Biochemist: How does a binder grip a site where exposed leucines and a methionine lie among acidic side chains? The former favor burial, while the latter need water or polar partners. The target is a protein-tyrosine-phosphatase from Gemmatimonadota, possibly one domain of it, and the design is an 82-residue minibinder.

Target sequence: MKVLFVCTGNTCRSPLAEAIARKISIERGLQEVEVASAGTSAWDGAPASDGALLVGMERNMDLSSHRAQSLDRDLVRDSDLILAMGPHHLERIEALGGSGKGFLLSDFASYGASVRPISDPIGAELDVYRATTDELEEEIRRAMDRIMAERSSGTT

Starting binder: SERRRRYREMFKKILLERAPYLSEVYGISGYEEELREIFSKDLTDDELLEEIEKAVERVFAEYPEVIREAKNLLRLYREALQ

Computed backbone of the complex, before any changes:
């Protein structure tokens, strides 16, 4: 199962989300869950932002080798589940053929009870990056719980 | 302290991984070597940050956007140590 996290630049929110999801999948023995990230307006090859790198290191997530990639039709087609940080990212996923597998992260994590986007921390103080990372971890743990539950219920 | 050592190693990693990219984009040489020399010295955190700022201001004097981004990283590093 391939999960794709999507934000604008693929330099902060979605690389952090990818790293968090990878860490959780290892903790839970979910080797069949592969994670990636992309941006709707990415510069291909751009490194993670400074705040993301520092907070990642605080959380034992090394983002130093991350290189941004653009969201495109191939990534959308090749992903099983696509989780967007905000509504504009979800609209882009749908425009690229992702209807039926693209969700707002908070929507998916809460089974529809919340649609709150993950705010962009770019340019803020480190504590804002820390708060965004805490929010991502909370939402992604719930998203992974749903993924596990749906796999265990035998979606055959 | 162990926390300060961890942040210094991570800060070094960020700067050294970016140095080849910045050198290529802006057509400069010697920046990575200068950073490695600075990190080889037995400096306090404040001395380290001062030396890096001086190096960036000198090497990228024609590119104020690079200096501004480097100063933002230095600010985040100071915040991490608090």
């Amino acid at each position: 199962m391939k999960v794709l996290f999507v934000c604008t630049g693929n330099t902060c929110r979605s690389p952090l989300a990818e790293a968090i999801a990878r860490k959780i999948s290892i903790e839970r023995g979910l080797q069949e869950v592969e994670v990636a990230s992309a941006g709707t307006s990415a510069w291909d090859g751009a490194p993670a932002s400074d705040g993301a790198l520092l907070v990642g290191m605080e959380r034992n997530m090394d983002l130093s080798s991350h290189r941004a990639q653009s969201l495109d039709r191939d990534l959308v087609r090749d992903s099983d589940l696509i989780l967007a940080m905000g509504p504009h990212h979800l609209e882009r996923i749908e425009a690229l053929g992702g209807s039926g597998k693209g969700f707002l992260l908070s929507d998916f994590a809460s089974y529809g009870a919340s649609v709150r986007p993950i705010s962009d921390p770019i340019g803020a103080e480190l504590d804002v990056y820390r708060a965004t990372t805490d929010e991502l971890e909370e939402e992604i743990r719930r998203a992974m719980d749903r993924i596990m539950a749906e796999r265990s219920s035998g979606t055959t | 302290s162990e926390r300060r050592r961890r942040y210094r190693e991570m800060f070094k990693k960020i700067l050294l991984e970016r140095a080849p990219y910045l050198s290529e984009v802006y057509g400069i040489s010697g920046y990575e070597e200068e950073l490695r020399e600075i990190f080889s010295k037995d400096l306090t955190d404040d001395e380290l940050l001062e030396e890096i700022e001086k190096a960036v201001e000198r090497v990228f004097a024609e590119y104020p956007e690079v200096i501004r981004e480097a100063k933002n990283l230095l600010r985040l590093y100071r915040e991490a140590l608090q």

Structural biologist: Every structure and outcome here is computed, and none is measured. Binder helix 1 lies against target L53, M57 and E58, with salt bridges from its K13 and R18 to target D62 and D50. Helix 4 covers target D50, L54 and L126. Each round mutates the best binder so far, the parent sequence.

Biochemist: Does E to K at position 17, with L to V at position 76, improve binding?

Structural biologist: No, the prediction is a regression. Binder E17 in helix 1 hydrogen-bonds to target S64, and L76 in helix 4 rests on target D50, L54 and L126. The variant cannot be placed reliably, and neither mutation can be blamed alone.

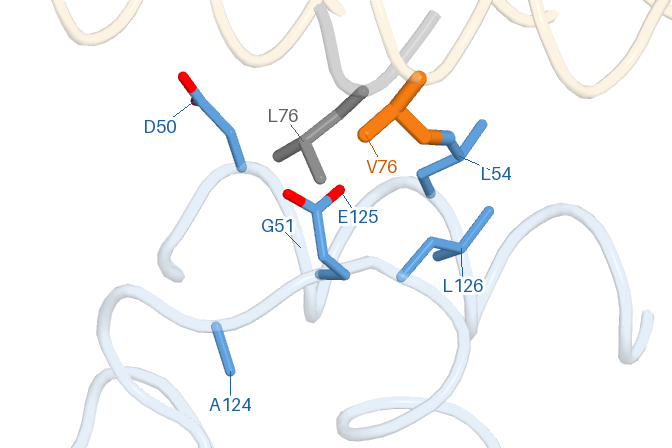
L to V at position 76 near target D50, L54 and L126, with the old side chain gray, the new orange and target residues blue. Each close-up shows one of several predicted models, with close polar atoms joined by dashes; the text follows the consensus of the predictions, so the two can differ.

Biochemist: How does R to L at position 75 alter recognition of the target?

Structural biologist: Predicted recognition worsens. Binder R75 in helix 4 only grazes target G123, A124 and E125, yet the leucine variant has no dependable binding mode. Losing a positive charge beside an acid may matter.

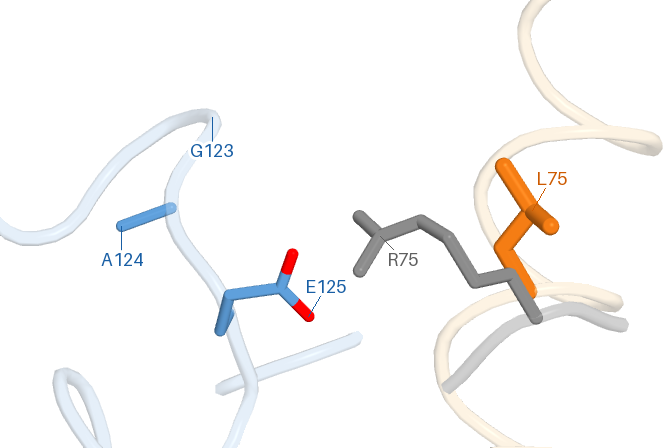
R to L at position 75, near target G123, A124 and E125.

Biochemist: Were the binder to carry I to R at position 14, how would it fare?

Structural biologist: Likely worse than the parent sequence. Binder I14 in helix 1 sits against target L53. With arginine the docking is uncertain, perhaps because a charge is costly to bury against leucine.

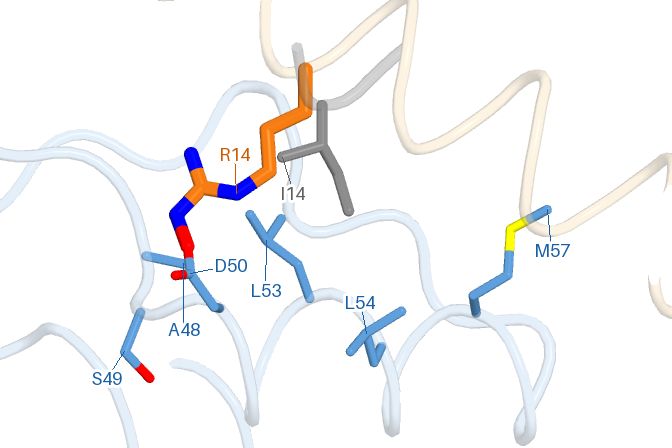
I to R at position 14, near target D50, L53 and M57.

Biochemist: Does L to I at position 76 gain or lose affinity?

Structural biologist: It loses predicted affinity. Leucine's fit against target D50, L54 and L126 gives way to an unreliable arrangement. Isoleucine, like the earlier valine, branches next to the backbone, so shape may matter as well as hydrophobicity.

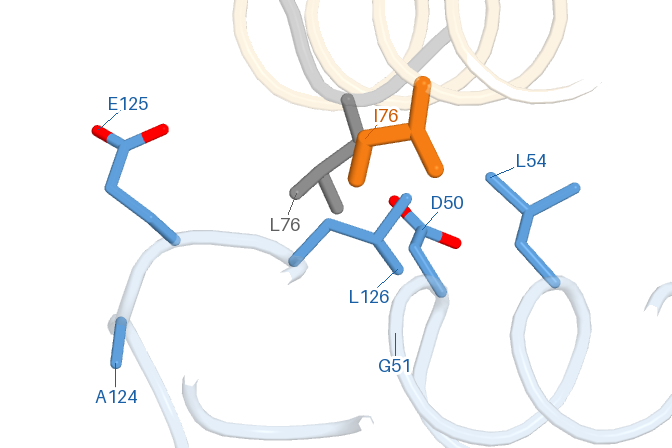
L to I at position 76, near target D50, L54 and L126.

Biochemist: Briefly, how does L to I at position 73 change binding?

Structural biologist: It erodes modelled binding. Binder L73 in helix 4 leans on target D50. Moving the branch may spoil that fit, though there is no trustworthy complex to inspect.

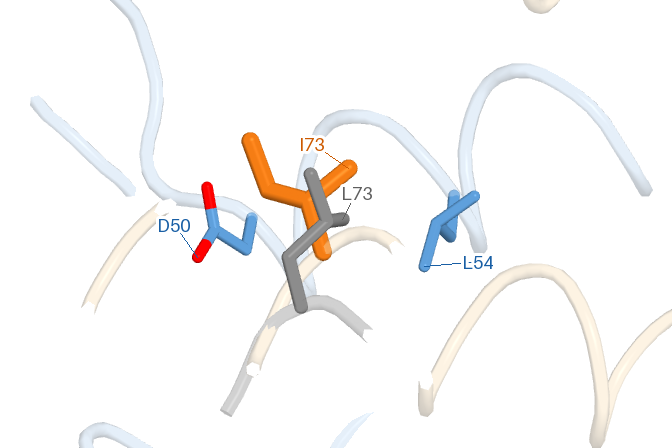
L to I at position 73, near target D50 and L54.

Biochemist: Is Y to W at position 7 an improvement?

Structural biologist: No, a predicted regression, so the starting binder remains the parent sequence. Its Y7, in helix 1, touches and hydrogen-bonds to target E58. Tryptophan is bulkier and lacks the hydroxyl, which might explain why this variant finds no convincing placement.

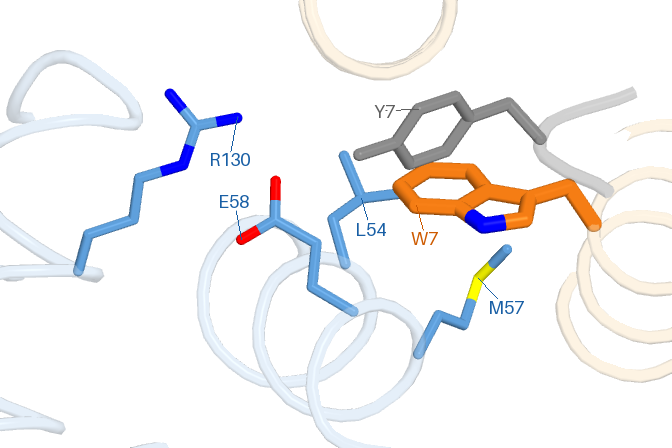
Y to W at position 7, near target M57, E58 and R130.

Biochemist: What does R to H at position 6 do to recognition?

Structural biologist: Predicted recognition improves greatly, making this the parent sequence. In helix 1, arginine's hydrogen bond to the backbone of target M57 gives way to histidine's with target N60. Binder M10 and K13 gain packing against target D62, and binder L73 against target L54, although binder Y7 and E79 lose hydrogen bonds. The benefit may come from the whole interface settling differently.

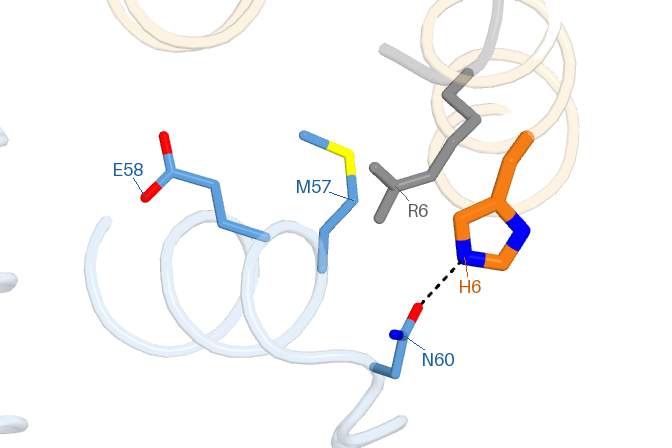
R to H at position 6, near target M57, E58 and N60.

Biochemist: How would the binder fare with E to Q at position 79?

Structural biologist: Likely better, and the mutation is kept. Binder E79 in helix 4 touches target L126 but lies near the like charges of target E125 and D127. Glutamine keeps that packing and hydrogen-bonds to E125 and the L126 backbone. The neutral amide plausibly turns repulsion into attraction.

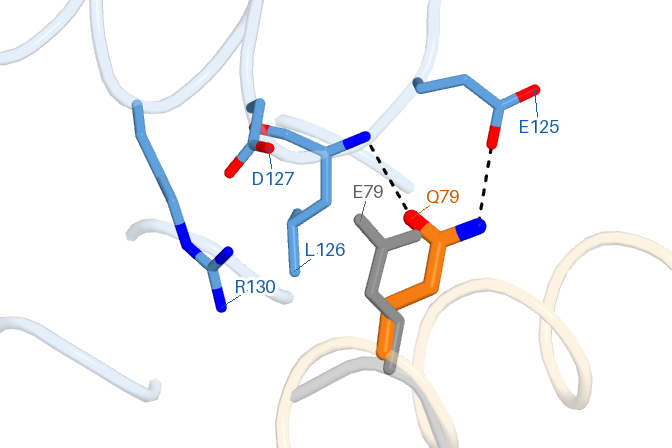
E to Q at position 79, near target E125, L126 and D127.

Biochemist: Is affinity gained or lost with Q to A at position 79?

Structural biologist: It is predicted to be lost, so glutamine stays. Alanine merely brushes target L126 and R130, without glutamine's hydrogen bonds. Both are neutral, which suggests that the amide contributes more than charge removal.

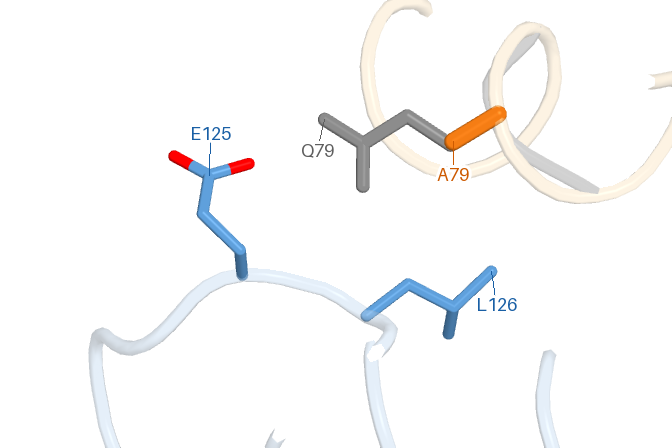
Q to A at position 79, near target E125 and L126.

Biochemist: What does F to I at position 11 do?

Structural biologist: It sharply erodes predicted binding. Binder F11 in helix 1 only skims target L54 and M57, and isoleucine makes no lasting contact. Among other shifts, binder H6 loses its bond to target N60, and binder R3 approaches the like charge of target R130. The ring may help position the helix.

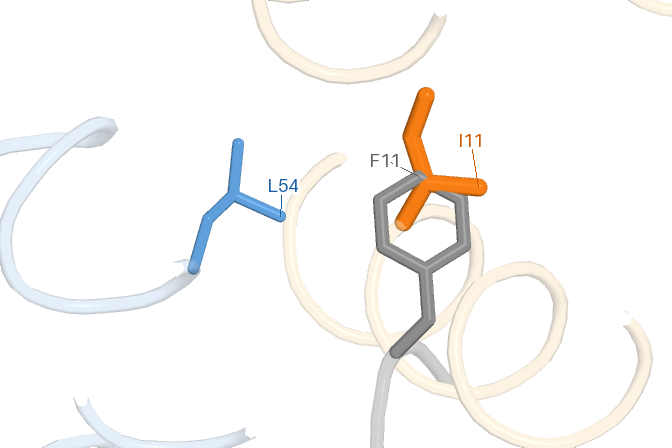
F to I at position 11, near target L54.

Biochemist: Does M to Q at position 10 improve binding?

Structural biologist: Yes, a predicted improvement, and it is carried forward. Binder M10 in helix 1 contacts target M57 and D62, while glutamine keeps only M57. The contacts do not explain the gain, though an amide may suit the acidic surroundings.

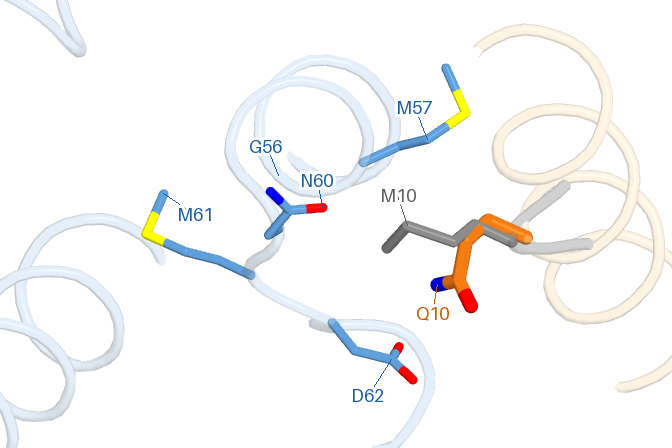
M to Q at position 10, near target M57, N60 and D62.

Biochemist: How does E to K at position 17, alone, alter recognition?

Structural biologist: Modelled recognition worsens. In this parent sequence, E17 forms a salt bridge with target R67. Lysine instead touches target S64 and hydrogen-bonds to target S65, while binder F11 gains contact with target L54. These apparently cannot replace the charge pair.

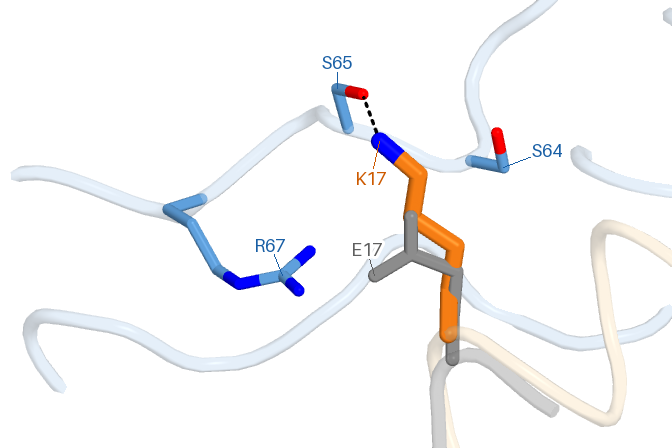
E to K at position 17, near target S64, S65 and R67.

Biochemist: How would Y to M at position 7, with K to R at position 13, fare?

Structural biologist: Likely far worse than the parent sequence. Binder Y7 lies across target M57 and E58, whereas methionine scarcely reaches M57. Further along helix 1, arginine preserves lysine's salt bridge with target D62 but loses the packing against it. Either loss could be responsible.

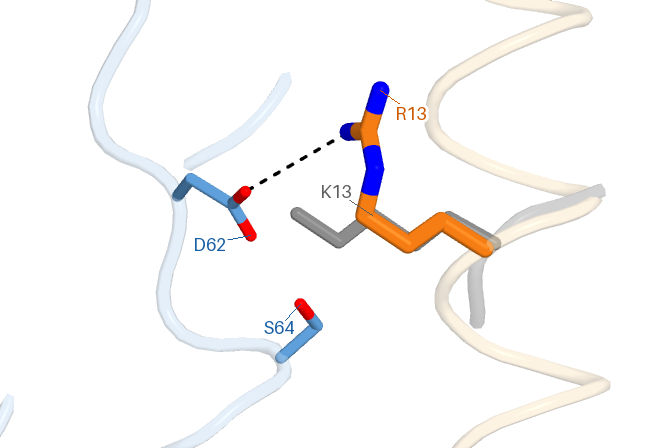
K to R at position 13, near target D62 and S64.

Biochemist: Does H to R at position 6, with P to E at position 20, gain or lose affinity?

Structural biologist: It gains predicted affinity, and both mutations enter the parent sequence. Binder position 6 trades its hydrogen bond with target N60 for one with the M57 backbone. Binder Q10 now touches and hydrogen-bonds to target D62, and binder F11 meets target L54. Position 20 makes no steady target contact either way. Replacing proline might stabilize helix 1, an appealing idea since arginine fares worse than histidine in the earlier round, but the two effects are not separated.

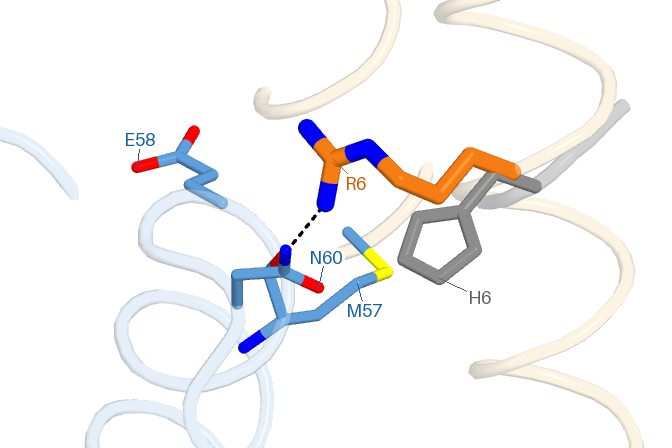
H to R at position 6, near target M57, E58 and N60.

Biochemist: Briefly, how does I to Y at position 14 change binding?

Structural biologist: It severely erodes computed binding. Tyrosine keeps the contact with target L53, reaches target M57 and hydrogen-bonds to target D50. However, binder Q10 loses its hold on target D62, and binder K13 its salt bridge there. The larger ring may win local contacts by displacing its neighbors.

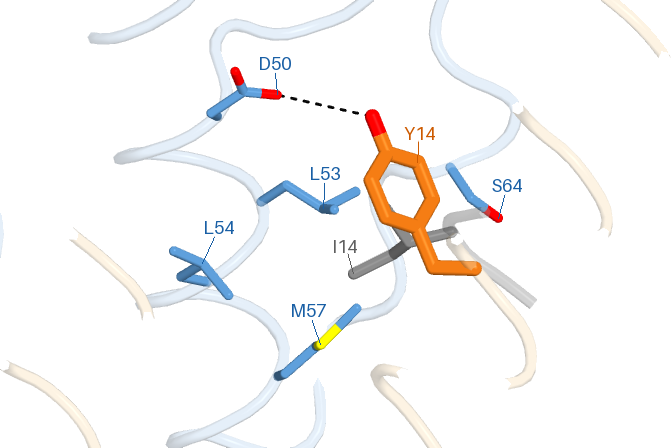
I to Y at position 14, near target D50, L53 and M57.

Biochemist: Is R to Y at position 6 an improvement?

Structural biologist: No, predicted binding is about the same, so arginine stays. Tyrosine hydrogen-bonds to target N60 instead of the M57 backbone, and binder Q10 loses its contacts with target D62. Reaching N60 evidently does not guarantee a gain.

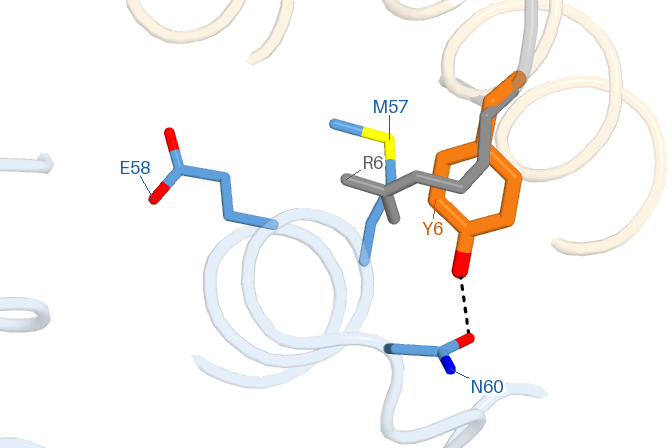
R to Y at position 6, near target M57, E58 and N60.

Biochemist: How do Q to I at position 10 and I to L at position 14 together alter recognition?

Structural biologist: Predicted recognition worsens greatly. Binder I10 still meets target M57 but loses glutamine's packing and hydrogen bond with target D62. Binder L14 retains target L53 and adds target S64. The cost could lie in the missing amide, the altered branching or both.

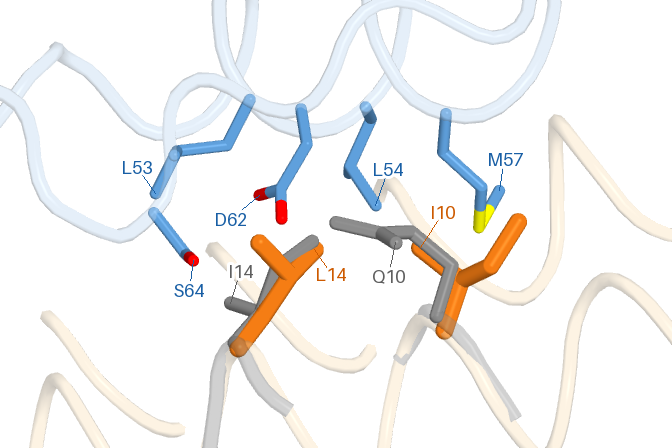
Q to I at position 10 and I to L at position 14, near target L53, M57, D62 and S64.

Biochemist: Were the binder to carry R to K at position 75, how would it fare?

Structural biologist: Likely on par with the parent sequence, which keeps arginine. Both form a salt bridge with target E125, suggesting that the positive charge is what counts.

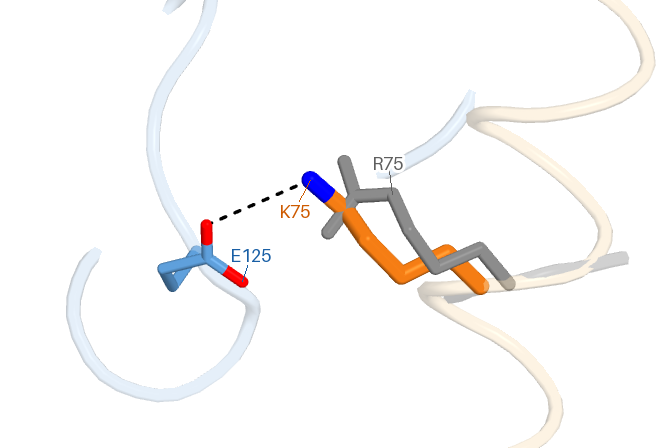
R to K at position 75, near target E125.

Biochemist: Which design is best overall?

Structural biologist: The one with M to Q at position 10, P to E at position 20 and E to Q at position 79, with position 6 back to arginine. It is predicted to bind far better than the start, through a confidently modelled interface.

Final binder: SERRRRYREQFKKILLERAEYLSEVYGISGYEEELREIFSKDLTDDELLEEIEKAVERVFAEYPEVIREAKNLLRLYRQALQ

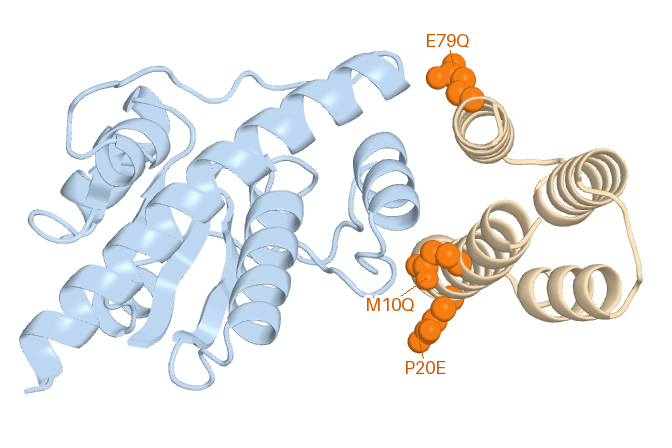
The final complex, with the target pale blue, the binder pale orange and the mutated binder side chains Q10, E20 and Q79 as orange spheres.

Biochemist: What does this target want from a binder?

Structural biologist: The predictions favor closely fitted hydrophobic side chains bordered by matching polar ones. Binder Y7, F11, I14, L73 and L76 cover the target helix bearing L53, L54 and M57. Around them, positive binder K13, R18 and R75 pair with target D62, D50 and E125 respectively, with lysine also serving at 75, while negative binder E17 pairs with target R67. Glutamine suits binder positions 10 and 79, beside target acids. Binder position 6 accepts several hydrogen-bonding side chains, depending on context, and binder E20 is favored only as part of a pair of mutations.

The predictions argue against charge or a bulky ring at binder position 14, tryptophan at 7, isoleucine at 11, 73 or 76, leucine at 75, a reversed charge at 17, and an acid or a very short side chain at 79. They also caution against adding local contacts at the expense of those around target D62.